# Nanobody substitutions against a Cryptomonas proteasome alpha-type protein

The target was the proteasome alpha-type subunits domain-containing protein from Cryptomonas.

Target sequence: MSRKYDNKTISFCPEGRLRQVEYALESIRNGNSVIGIKTNSGIVLASDKSMSNTLGENNIYSDRIFLIDNHIFCVTTGAGPDAHILINHARLQTQLYKQIYQDLIPVKKLVNVLCDIKQQFTQSGGKRPYGTSFVFGGWDSFFGFQLFRTDPSGNYSGWKAVAIGINSILNQSILNEEAKNCLDIYSAIGTIVKIYSKKISKINLSQYIDLVTLRRDDLNNILYHRFNDEEIDSLYMKV

Starting nanobody, numbered sequentially along its chain: DVQLVESGGGLVQPGGSLRLSCAASESTLSKYAMAWYRQGPGEQRELVAVIYVIGLTMYADSVKGRFTISRDNAKNMVYLLMSNLRPEDTAVYYCNRLNSEPWGQGTQVTVSS

Predicted starting complex, target first:
């Protein structure tokens, strides 16, 4: 009875569980493109903008870029509601850590806590996997600048340069070739612009991407900067 | 309102150099991307150089390698160092926040032998 239903021949595709995993992965693969690059001088994250939000909505309502704490930021792709749930947990965890230890949460620890939360929801039974993937960027005194990717299963990995979302296979291949040339934030921005401008009109790049950086100044302050539309459109100047 | 005053223009021979200055009335210039523009006789104003909040600089192809934009946040100043000047660089040069209004009077640069 239940043994026949649970045997090896049906474990590849138990209707509910494999379909939910496939839907979560498809949501990510078809989601907005995200590129992250870690350099010695900082981190750059970029995301494409969904064209579905140009029909009378401001980009504010579809924002995929989130500041978790002053030293940690992320970009998400996939299901928007799932992302907000995890972001709220992330922000809570940073505040709890500050309260207990009077210090900034280490980047890897924050990512690990969120991945544990994802795993708990997947293992609770009756819960679907979170349909989101994140690229986290941050800085701490233990490992300096760090770049992590998470997946719906609750796994994470560290990267020098990473792509997720639509076109991620092609974008990752380009990053693998170009990462050796990204010694600083400025060259990393150049690589990102190169990737996105292959099929996009250079006049209106800000309609297609968002760009954020995390760096440190000479006083060792952590500086987050989100490029505005004018800044993005001038990244590709021509005569 | 931030007031921007351009200076440093003048008459120079081809191949010469000039340094343009842009002084602001407020100490908040470091929060903005700043730019130099120019407008030649009968032409539209064109973007020449940008310095971003993060320190990145970008140049129009026509001036790349000859012009250098910089800023001094302590003095609340933006500069344009122009070298190897050509007659086609003749224009009124304006400083502003990137894609912002209003415009100052600008500073005239004339490159002629």
């Amino acid at each position: 009875m239940s043994r026949k239903y649970d045997n090896k021949t049906i474990s590849f595709c138990p209707e509910g569980r494999l379909r939910q995993v496939e839907y979560a992965l498809e949501s990510i693969r078809n989601g907005n493109s995200v590129i992250g690059i870690k350099t010695n001088s900082g981190i750059v994250l970029a995301s494409d903008k969904s064209m579905s939000n140009t029909l009378g909505e401001n980009n504010i309502y579809s924002d995929r870029i989130f500041l978790i704490d002053n030293h940690i930021f992320c970009v998400t792709t996939g299901a928007g509601p799932d992302a907000h749930i995890l972001i709220n947990h992330a922000r809570l965890q940073t505040q709890l850590y500050k309260q207990i230890y009077q210090d900034l949460i280490p980047v890897k620890k924050l990512v690990n806590v969120l991945c544990d939360i994802k795993q708990q929801f997947t293992q609770s039974g009756g819960k679907r996997p979170y349909g989101t993937s994140f690229v986290f960027g941050g800085w701490d005194s233990f490992f300096g600048f760090q770049l992590f990717r998470t997946d719906p299963s609750g796994n994470y990995s560290g990267w020098k340069a990473v792509a997720i979302g639509i076109n991620s296979i092609l974008n990752q291949s380009i990053l693998n070739e170009e990462a050796k040339n990204c010694l600083d934030i400025y060259s990393a921005i150049g690589t990102i612009v190169k990737i996105y401008s292959k099929k996009i009109s250079k006049i209106n790049l800000s309609q297609y991407i968002d760009l954020v950086t995390l760096r440190r100044d000479d006083l060792n302050n952590i500086l987050y900067h989100r490029f505005n539309d004018e800044e993005i459109d001038s990244l590709y100047m021509k005569v | 309102d931030v007031q921007l005053v351009e200076s440093g223009g003048g008459l120079v021979q081809p191949g010469g150099s000039l340094r343009l200055s842009c002084a602001a009335s407020e100490s908040t210039l470091s929060k903005y991307a700043m730019a130099w523009y120019r407008q030649g006789p009968g032409e539209q104003r064109e973007l020449v150089a940008v310095i971003y909040v993060i320190g990145l600089t970008m140049y129009a192809d026509s001036v790349k390698g000859r012009f250098t934009i910089s800023r001094d946040n302590a003095k609340n100043m933006v500069y344009l160092l122009m070298s190897n000047l050509r007659p086609e660089d003749t224009a009124v040069y304006y400083c502003n926040r990137l894609n912002s209004e209003p415009w100052g009077q600008g500073t005239q640069v004339t490159v002629s032998s």

All structures and binding outcomes below were computed predictions, not measurements.

## Variant 1: Y52->H, G55->W, N99->T

In the binder's CDR2, Y52 lay against target F227, E231, S234 and L235, hydrogen-bonding to the last three, while G55 grazed target Y186. In CDR3, N99 rested on target E230.

Together, the substitutions were expected to weaken binding greatly relative to the starting design. No reliable pose emerged. Histidine may have lacked tyrosine's reach, or tryptophan may have crowded the loop.

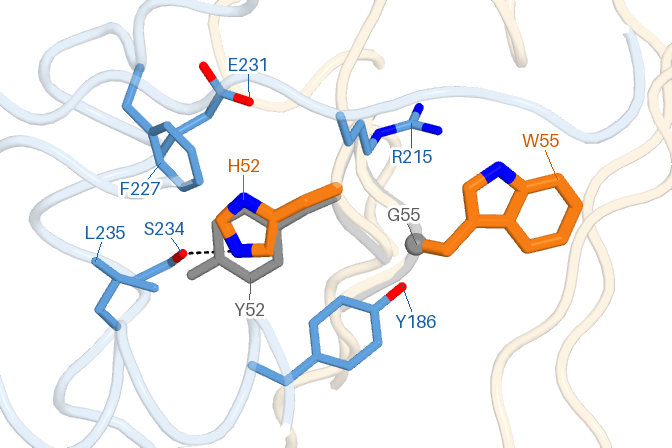
Y52->H and G55->W, with old side chains gray, new ones orange, and target residues including Y186, F227 and E231 blue. Here and below, any dashes link polar atoms that lie close in one sampled model; the text counts only contacts that most of the models share.

## Variant 2: Y52->N, L56->W, L98->F

Y52 was replaced again, along with CDR2's L56, which touched target Y186, and CDR3's L98, which touched target E230.

This binder was predicted to engage the target far less tightly than the starting design. It could not be placed with confidence. Losing the tyrosine ring and enlarging both leucines could each have spoiled the fit.

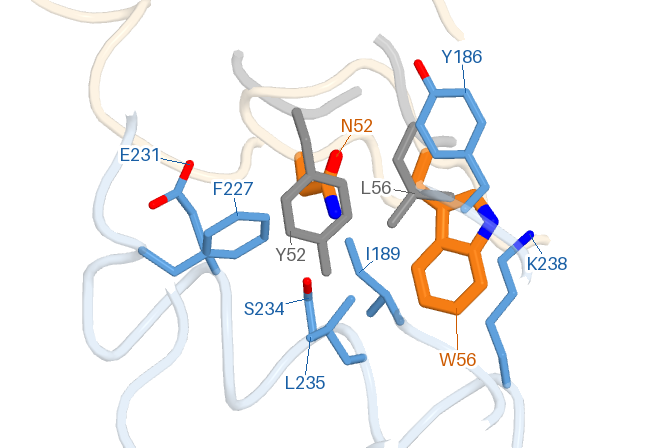
Y52->N and L56->W with target Y186, F227 and L235.

## Variant 3: A33->S, V53->T, I54->D

CDR1's A33 sat against target E231. In CDR2, V53 touched target H225, while I54 contacted target Y186, R215, H225 and F227, its backbone hydrogen-bonding to Y186.

The prediction was improved binding, and this variant became the current lead. S33 hydrogen-bonded to target E231, and T53 only brushed the target. D54 kept contact with target H225 and formed a salt bridge and backbone hydrogen bond with R215. Matching polar groups to charged neighbours probably outweighed Y52's loss of hydrogen bonds to the target backbone, though no substitution was tested alone.

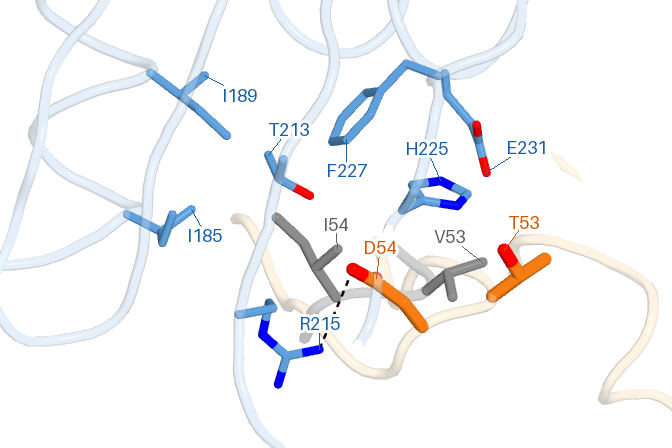
I54->D and V53->T with target R215, H225 and E231.

## Variant 4: S33->E, T57->V

S33 hydrogen-bonded to target E231, and CDR2's T57 lightly touched target Y186.

The pair was expected to weaken binding sharply against the current lead. No dependable pose was found, but a glutamate facing target E231 would plausibly have been repelled.

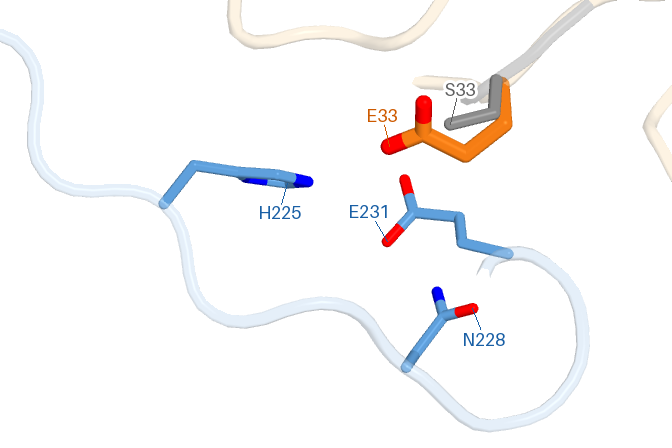
S33->E laid onto the current lead's pose, beside target H225, N228 and E231.

## Variant 5: Y52->N, M58->F

In the current lead, Y52 leaned on target F227 and E231 and hydrogen-bonded to S234. CDR2's M58 lay among target Y186, I189 and K238.

The binder bearing both was modelled as binding far less tightly. Its pose changed: N52 hydrogen-bonded to the backbone of target Y186, and F58 met target Y186, I189 and L235. The original pair may therefore have helped orient the binder.

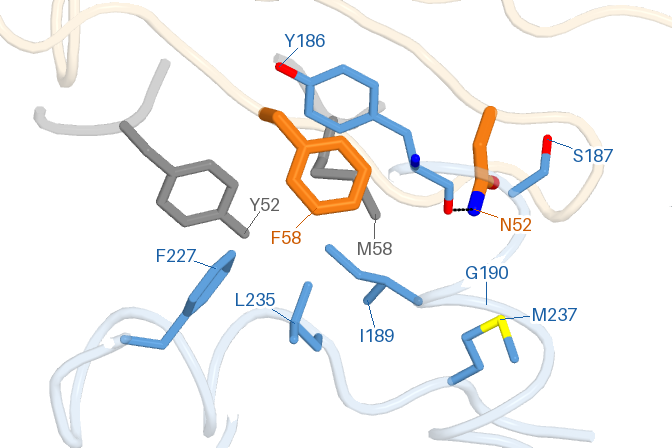
M58->F and Y52->N with target Y186, I189 and L235.

## Variant 6: Y52->N, L98->V

The same Y52 substitution came with a shortening of L98, which spanned target E230, E231 and S234.

The computed verdict was much weaker binding. The binder again shifted, bringing N52 to target Y186 and V98 to target D184 and Y186. A second rearrangement involving Y52->N suggested that the tyrosine acted as an anchor.

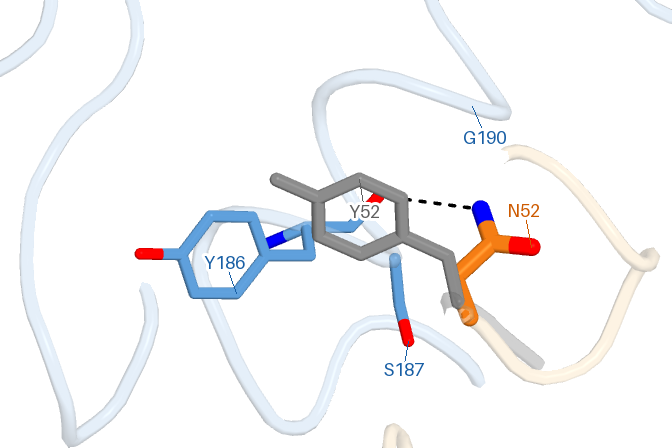
Y52->N, with the old binder laid onto the new pose, near target Y186, S187 and G190.

## Variant 7: T57->P, N99->K

Both positions were peripheral, with T57 skimming target Y186 and N99 skimming target E230 and D233.

These substitutions were expected to improve binding, and both were carried into the current lead. K99 lay along target E230 and D233 and formed a salt bridge with D233. P57 stayed marginal, while L56 gained contact with target R215. Lysine may have suited the acidic helix, or proline may have stiffened CDR2; their effects could not be separated.

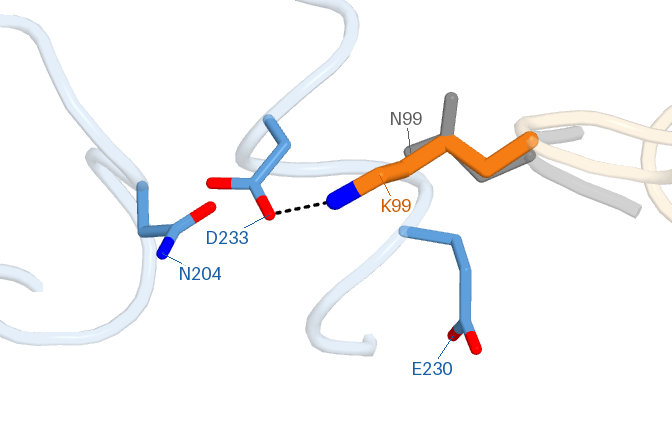
N99->K with target N204, E230 and D233.

## Variant 8: L56->R, K99->R

L56 rested on target I185 and R215, and K99 paired with target D233.

The binder with both arginines was predicted to hold the target far less tightly than the current lead, and its pose was uncertain. Because position 99 kept its charge, repulsion between binder R56 and target R215 seemed the simpler explanation, although R99's bulk could also have mattered.

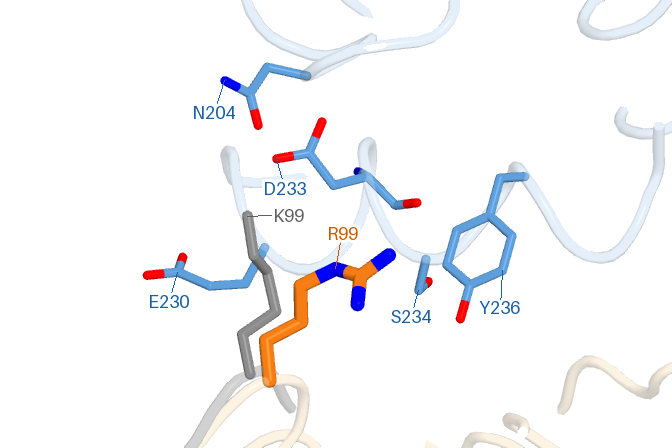
K99->R laid onto the current lead's pose, near target E230, D233 and Y236.

## Variant 9: Y59->V, K99->Q

CDR2's Y59 touched target Y186 and hydrogen-bonded to it through the binder backbone. K99 contacted target E230 and D233.

Predicted binding was about unchanged, so the current lead stayed. V59 preserved the interactions with target Y186, as a backbone bond needs no ring. Q99 touched target E230 without a salt bridge to D233, suggesting that the bridge was dispensable unless valine compensated.

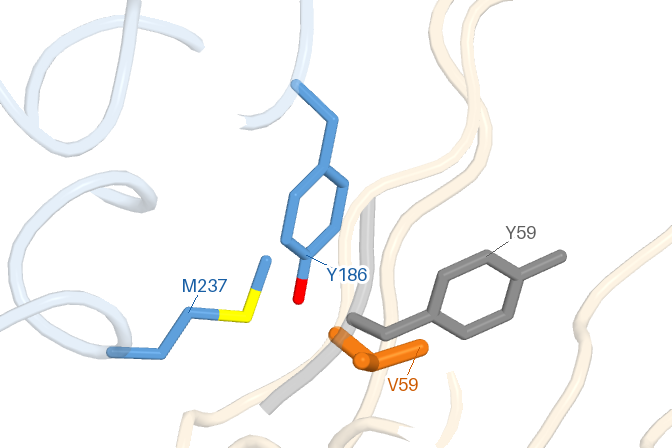
Y59->V with target Y186 and M237.

## Variant 10: Y52->H, M58->Q, L98->F

Y52 and L98 both met target E231 and S234, while M58 nestled among target Y186, I189, M237 and K238.

The combination was expected to weaken binding severely, and it gave no trustworthy pose. Among several possible causes, glutamine would have brought a polar amide into methionine's largely hydrophobic surroundings.

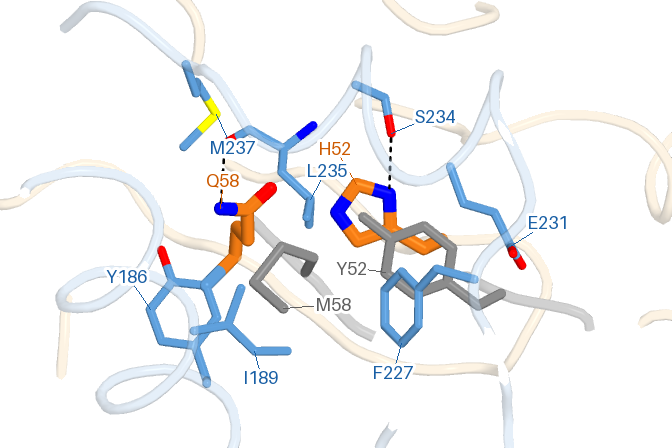
M58->Q and Y52->H with target Y186, I189, F227 and M237.

## Variant 11: G55->S, K99->Y

G55 just reached target R215, and K99 formed its salt bridge with target D233.

This binder was computed to engage far less tightly than the current lead, with no settled pose. Since glutamine had been tolerated at 99, charge loss alone seemed insufficient. Tyrosine's bulk, or a need for glycine's flexibility at 55, was more plausible.

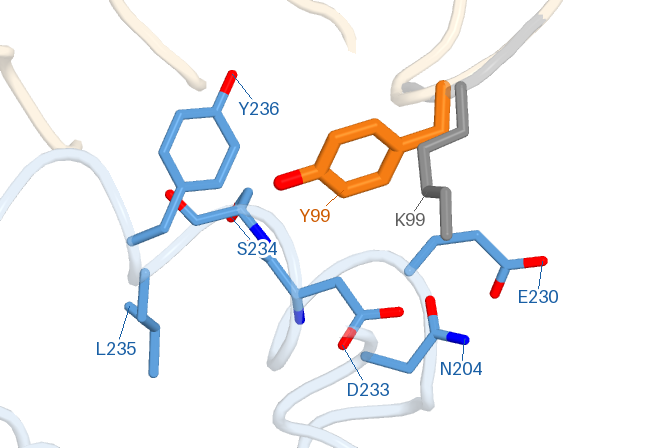
K99->Y laid onto the current lead's pose, near target E230, D233 and Y236.

## Variant 12: S33->D, D54->K

S33 hydrogen-bonded to target E231, and D54 paired with target R215.

The prediction was a large loss of binding. No reliable contacts could be assigned, but both changes probably set like charges together: D33 by target E231, and K54 by target R215.

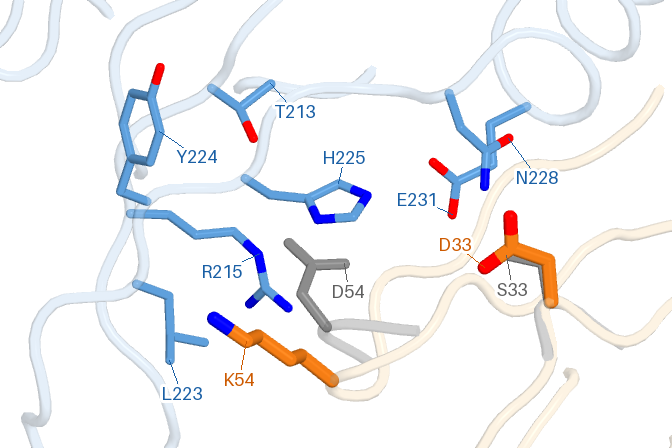
D54->K and S33->D laid onto the current lead's pose, with target R215, H225 and E231.

## Variant 13: Y52->I, T53->Y, Y59->N

Y52 contacted target F227, E231 and S234, T53 grazed target H225 and E231, and Y59 held target Y186.

These substitutions were expected to weaken binding greatly. I52 still touched target F227 and E231, and both it and Y53 met H225. However, the hydrogen bonds to target S234 and Y186 disappeared, and M58 slipped from target I189 and K238 toward L235. The new packing apparently could not repay those losses.

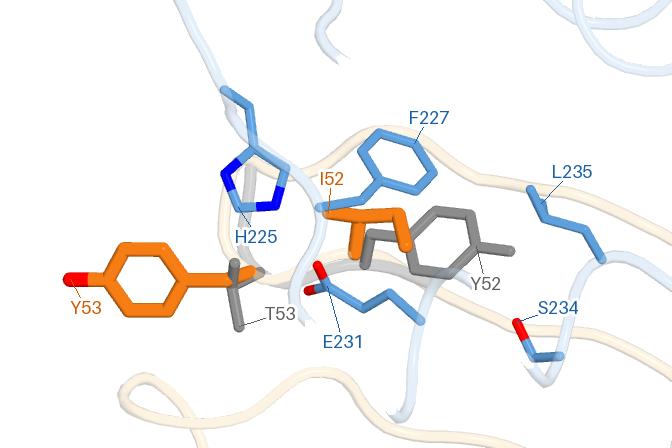
Y52->I and T53->Y with target H225, F227 and S234.

## Variant 14: L29->F, M58->F

CDR1's L29 had no consistent target contact, whereas M58 reached target Y186, I189, M237 and K238.

The binder with both phenylalanines was predicted to bind far less tightly than the current lead. F58 touched only target L235, and F29 stayed off the interface. A rigid ring probably fitted worse than flexible methionine, though F29 might have disturbed the binder internally.

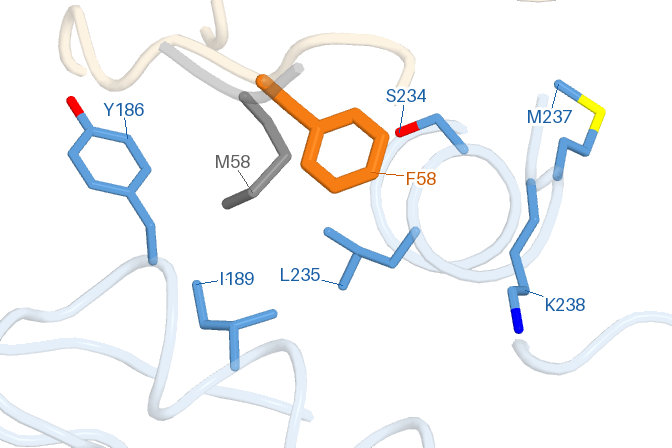
M58->F with target Y186, I189, L235 and K238.

## Variant 15: Y52->N, P57->A

Y52 lay on target F227 and E231 and bonded to S234, while P57 hardly met target Y186.

The modelled outcome was much weaker binding. N52 hydrogen-bonded to target H225 instead, M58 left target I189 and K238, and V50 lost target M237. Removing the ring, perhaps along with proline's rigidity, seemed to unsettle neighbouring contacts.

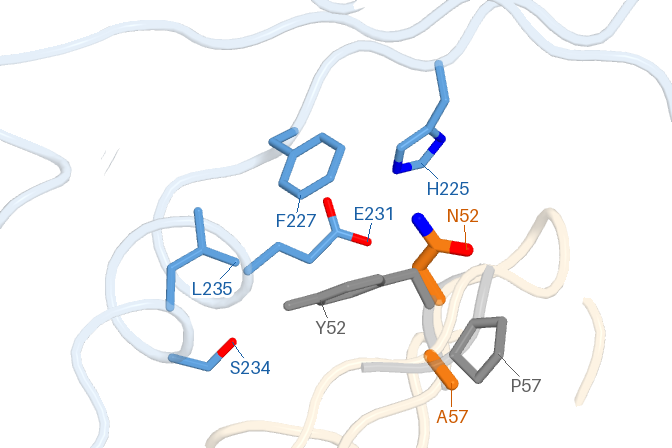
Y52->N and P57->A with target H225, F227 and E231.

## Variant 16: L56->Q, Y59->I, L98->T

L56 touched target I185 and R215, Y59 touched target Y186, and L98 covered target E230, E231 and S234.

The set was expected to reduce binding steeply, and no credible pose resulted. Given the earlier tolerance of valine at 59, exchanging the leucines for polar residues was the likelier cause.

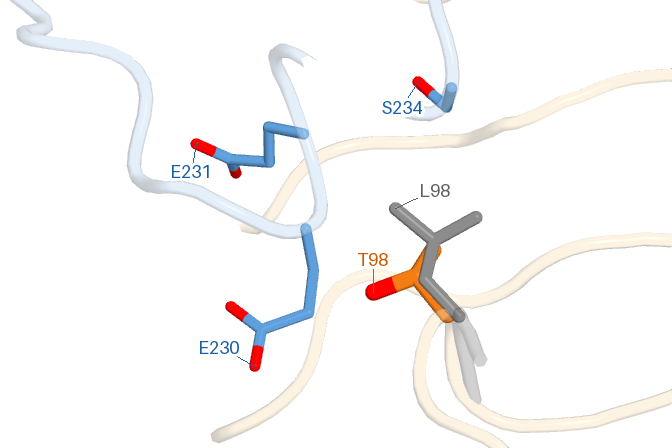
L98->T laid onto the current lead's pose, against target E230, E231 and S234.

## Variant 17: S33->N, T53->A, L98->I

S33 hydrogen-bonded to target E231, T53 brushed target H225 and E231, and L98 lay across target E230, E231 and S234.

This binder was predicted to engage far less tightly than the current lead. Without a dependable pose, contacts could not explain why such modest changes cost so much, though side-chain shape near target E231 may have mattered.

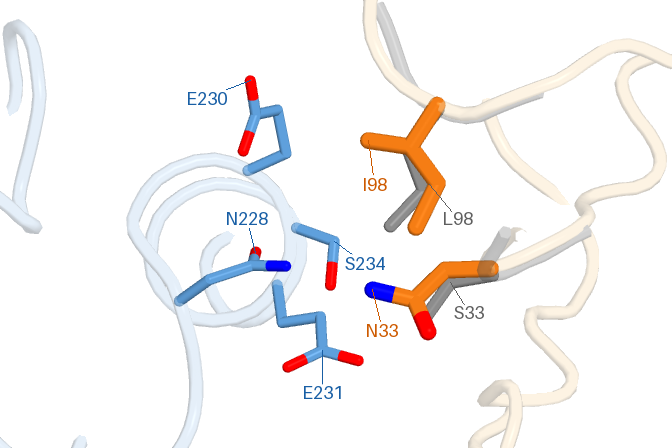
L98->I and S33->N laid onto the current lead's pose, with target E230, E231 and S234.

## What the predictions favored

The best design was variant 7, carrying A33->S, V53->T, I54->D, T57->P and N99->K. It was predicted to bind far better than the start, through an interface modelled with moderate confidence.

Final sequence: DVQLVESGGGLVQPGGSLRLSCAASESTLSKYSMAWYRQGPGEQRELVAVIYTDGLPMYADSVKGRFTISRDNAKNMVYLLMSNLRPEDTAVYYCNRLKSEPWGQGTQVTVSS

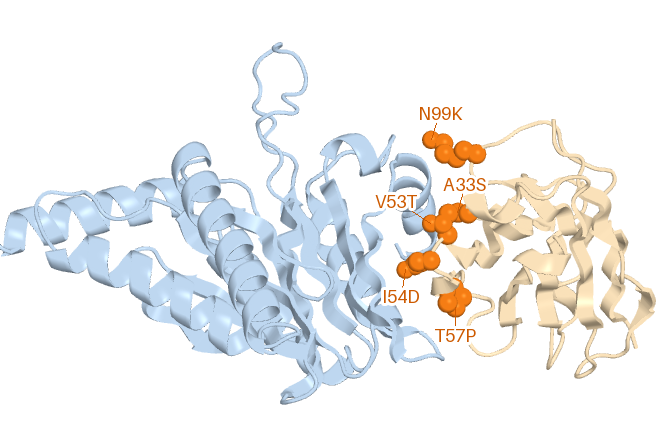
The final complex, with the target pale blue, the binder pale orange and side chains that differ from the start as orange spheres.

Because substitutions always came in groups, preferences at single positions remained inferences. At the centre, the predictions favored tyrosine at binder position 52, offering a ring to target F227 and a hydrogen bond to S234. They also favored flexible, nonpolar methionine at 58 among target Y186, I189, M237 and K238, and leucines at 56 and 98.

Around that core, they favored a small hydroxyl at 33 for target E231 and an acid at 54 for target R215. Lysine at 99 suited target E230 and D233, although glutamine did about as well alongside valine at 59, a position that hydrogen-bonded through its backbone. The unvaried framework also took part, with L47 against target Y236 and M237, and D61 paired with target K238.

The predictions disfavored every variant that replaced binder Y52, G55, L56, M58 or L98. They also argued against acids at 33, positive charges at 54 or 56, and possibly bulkier residues at 99.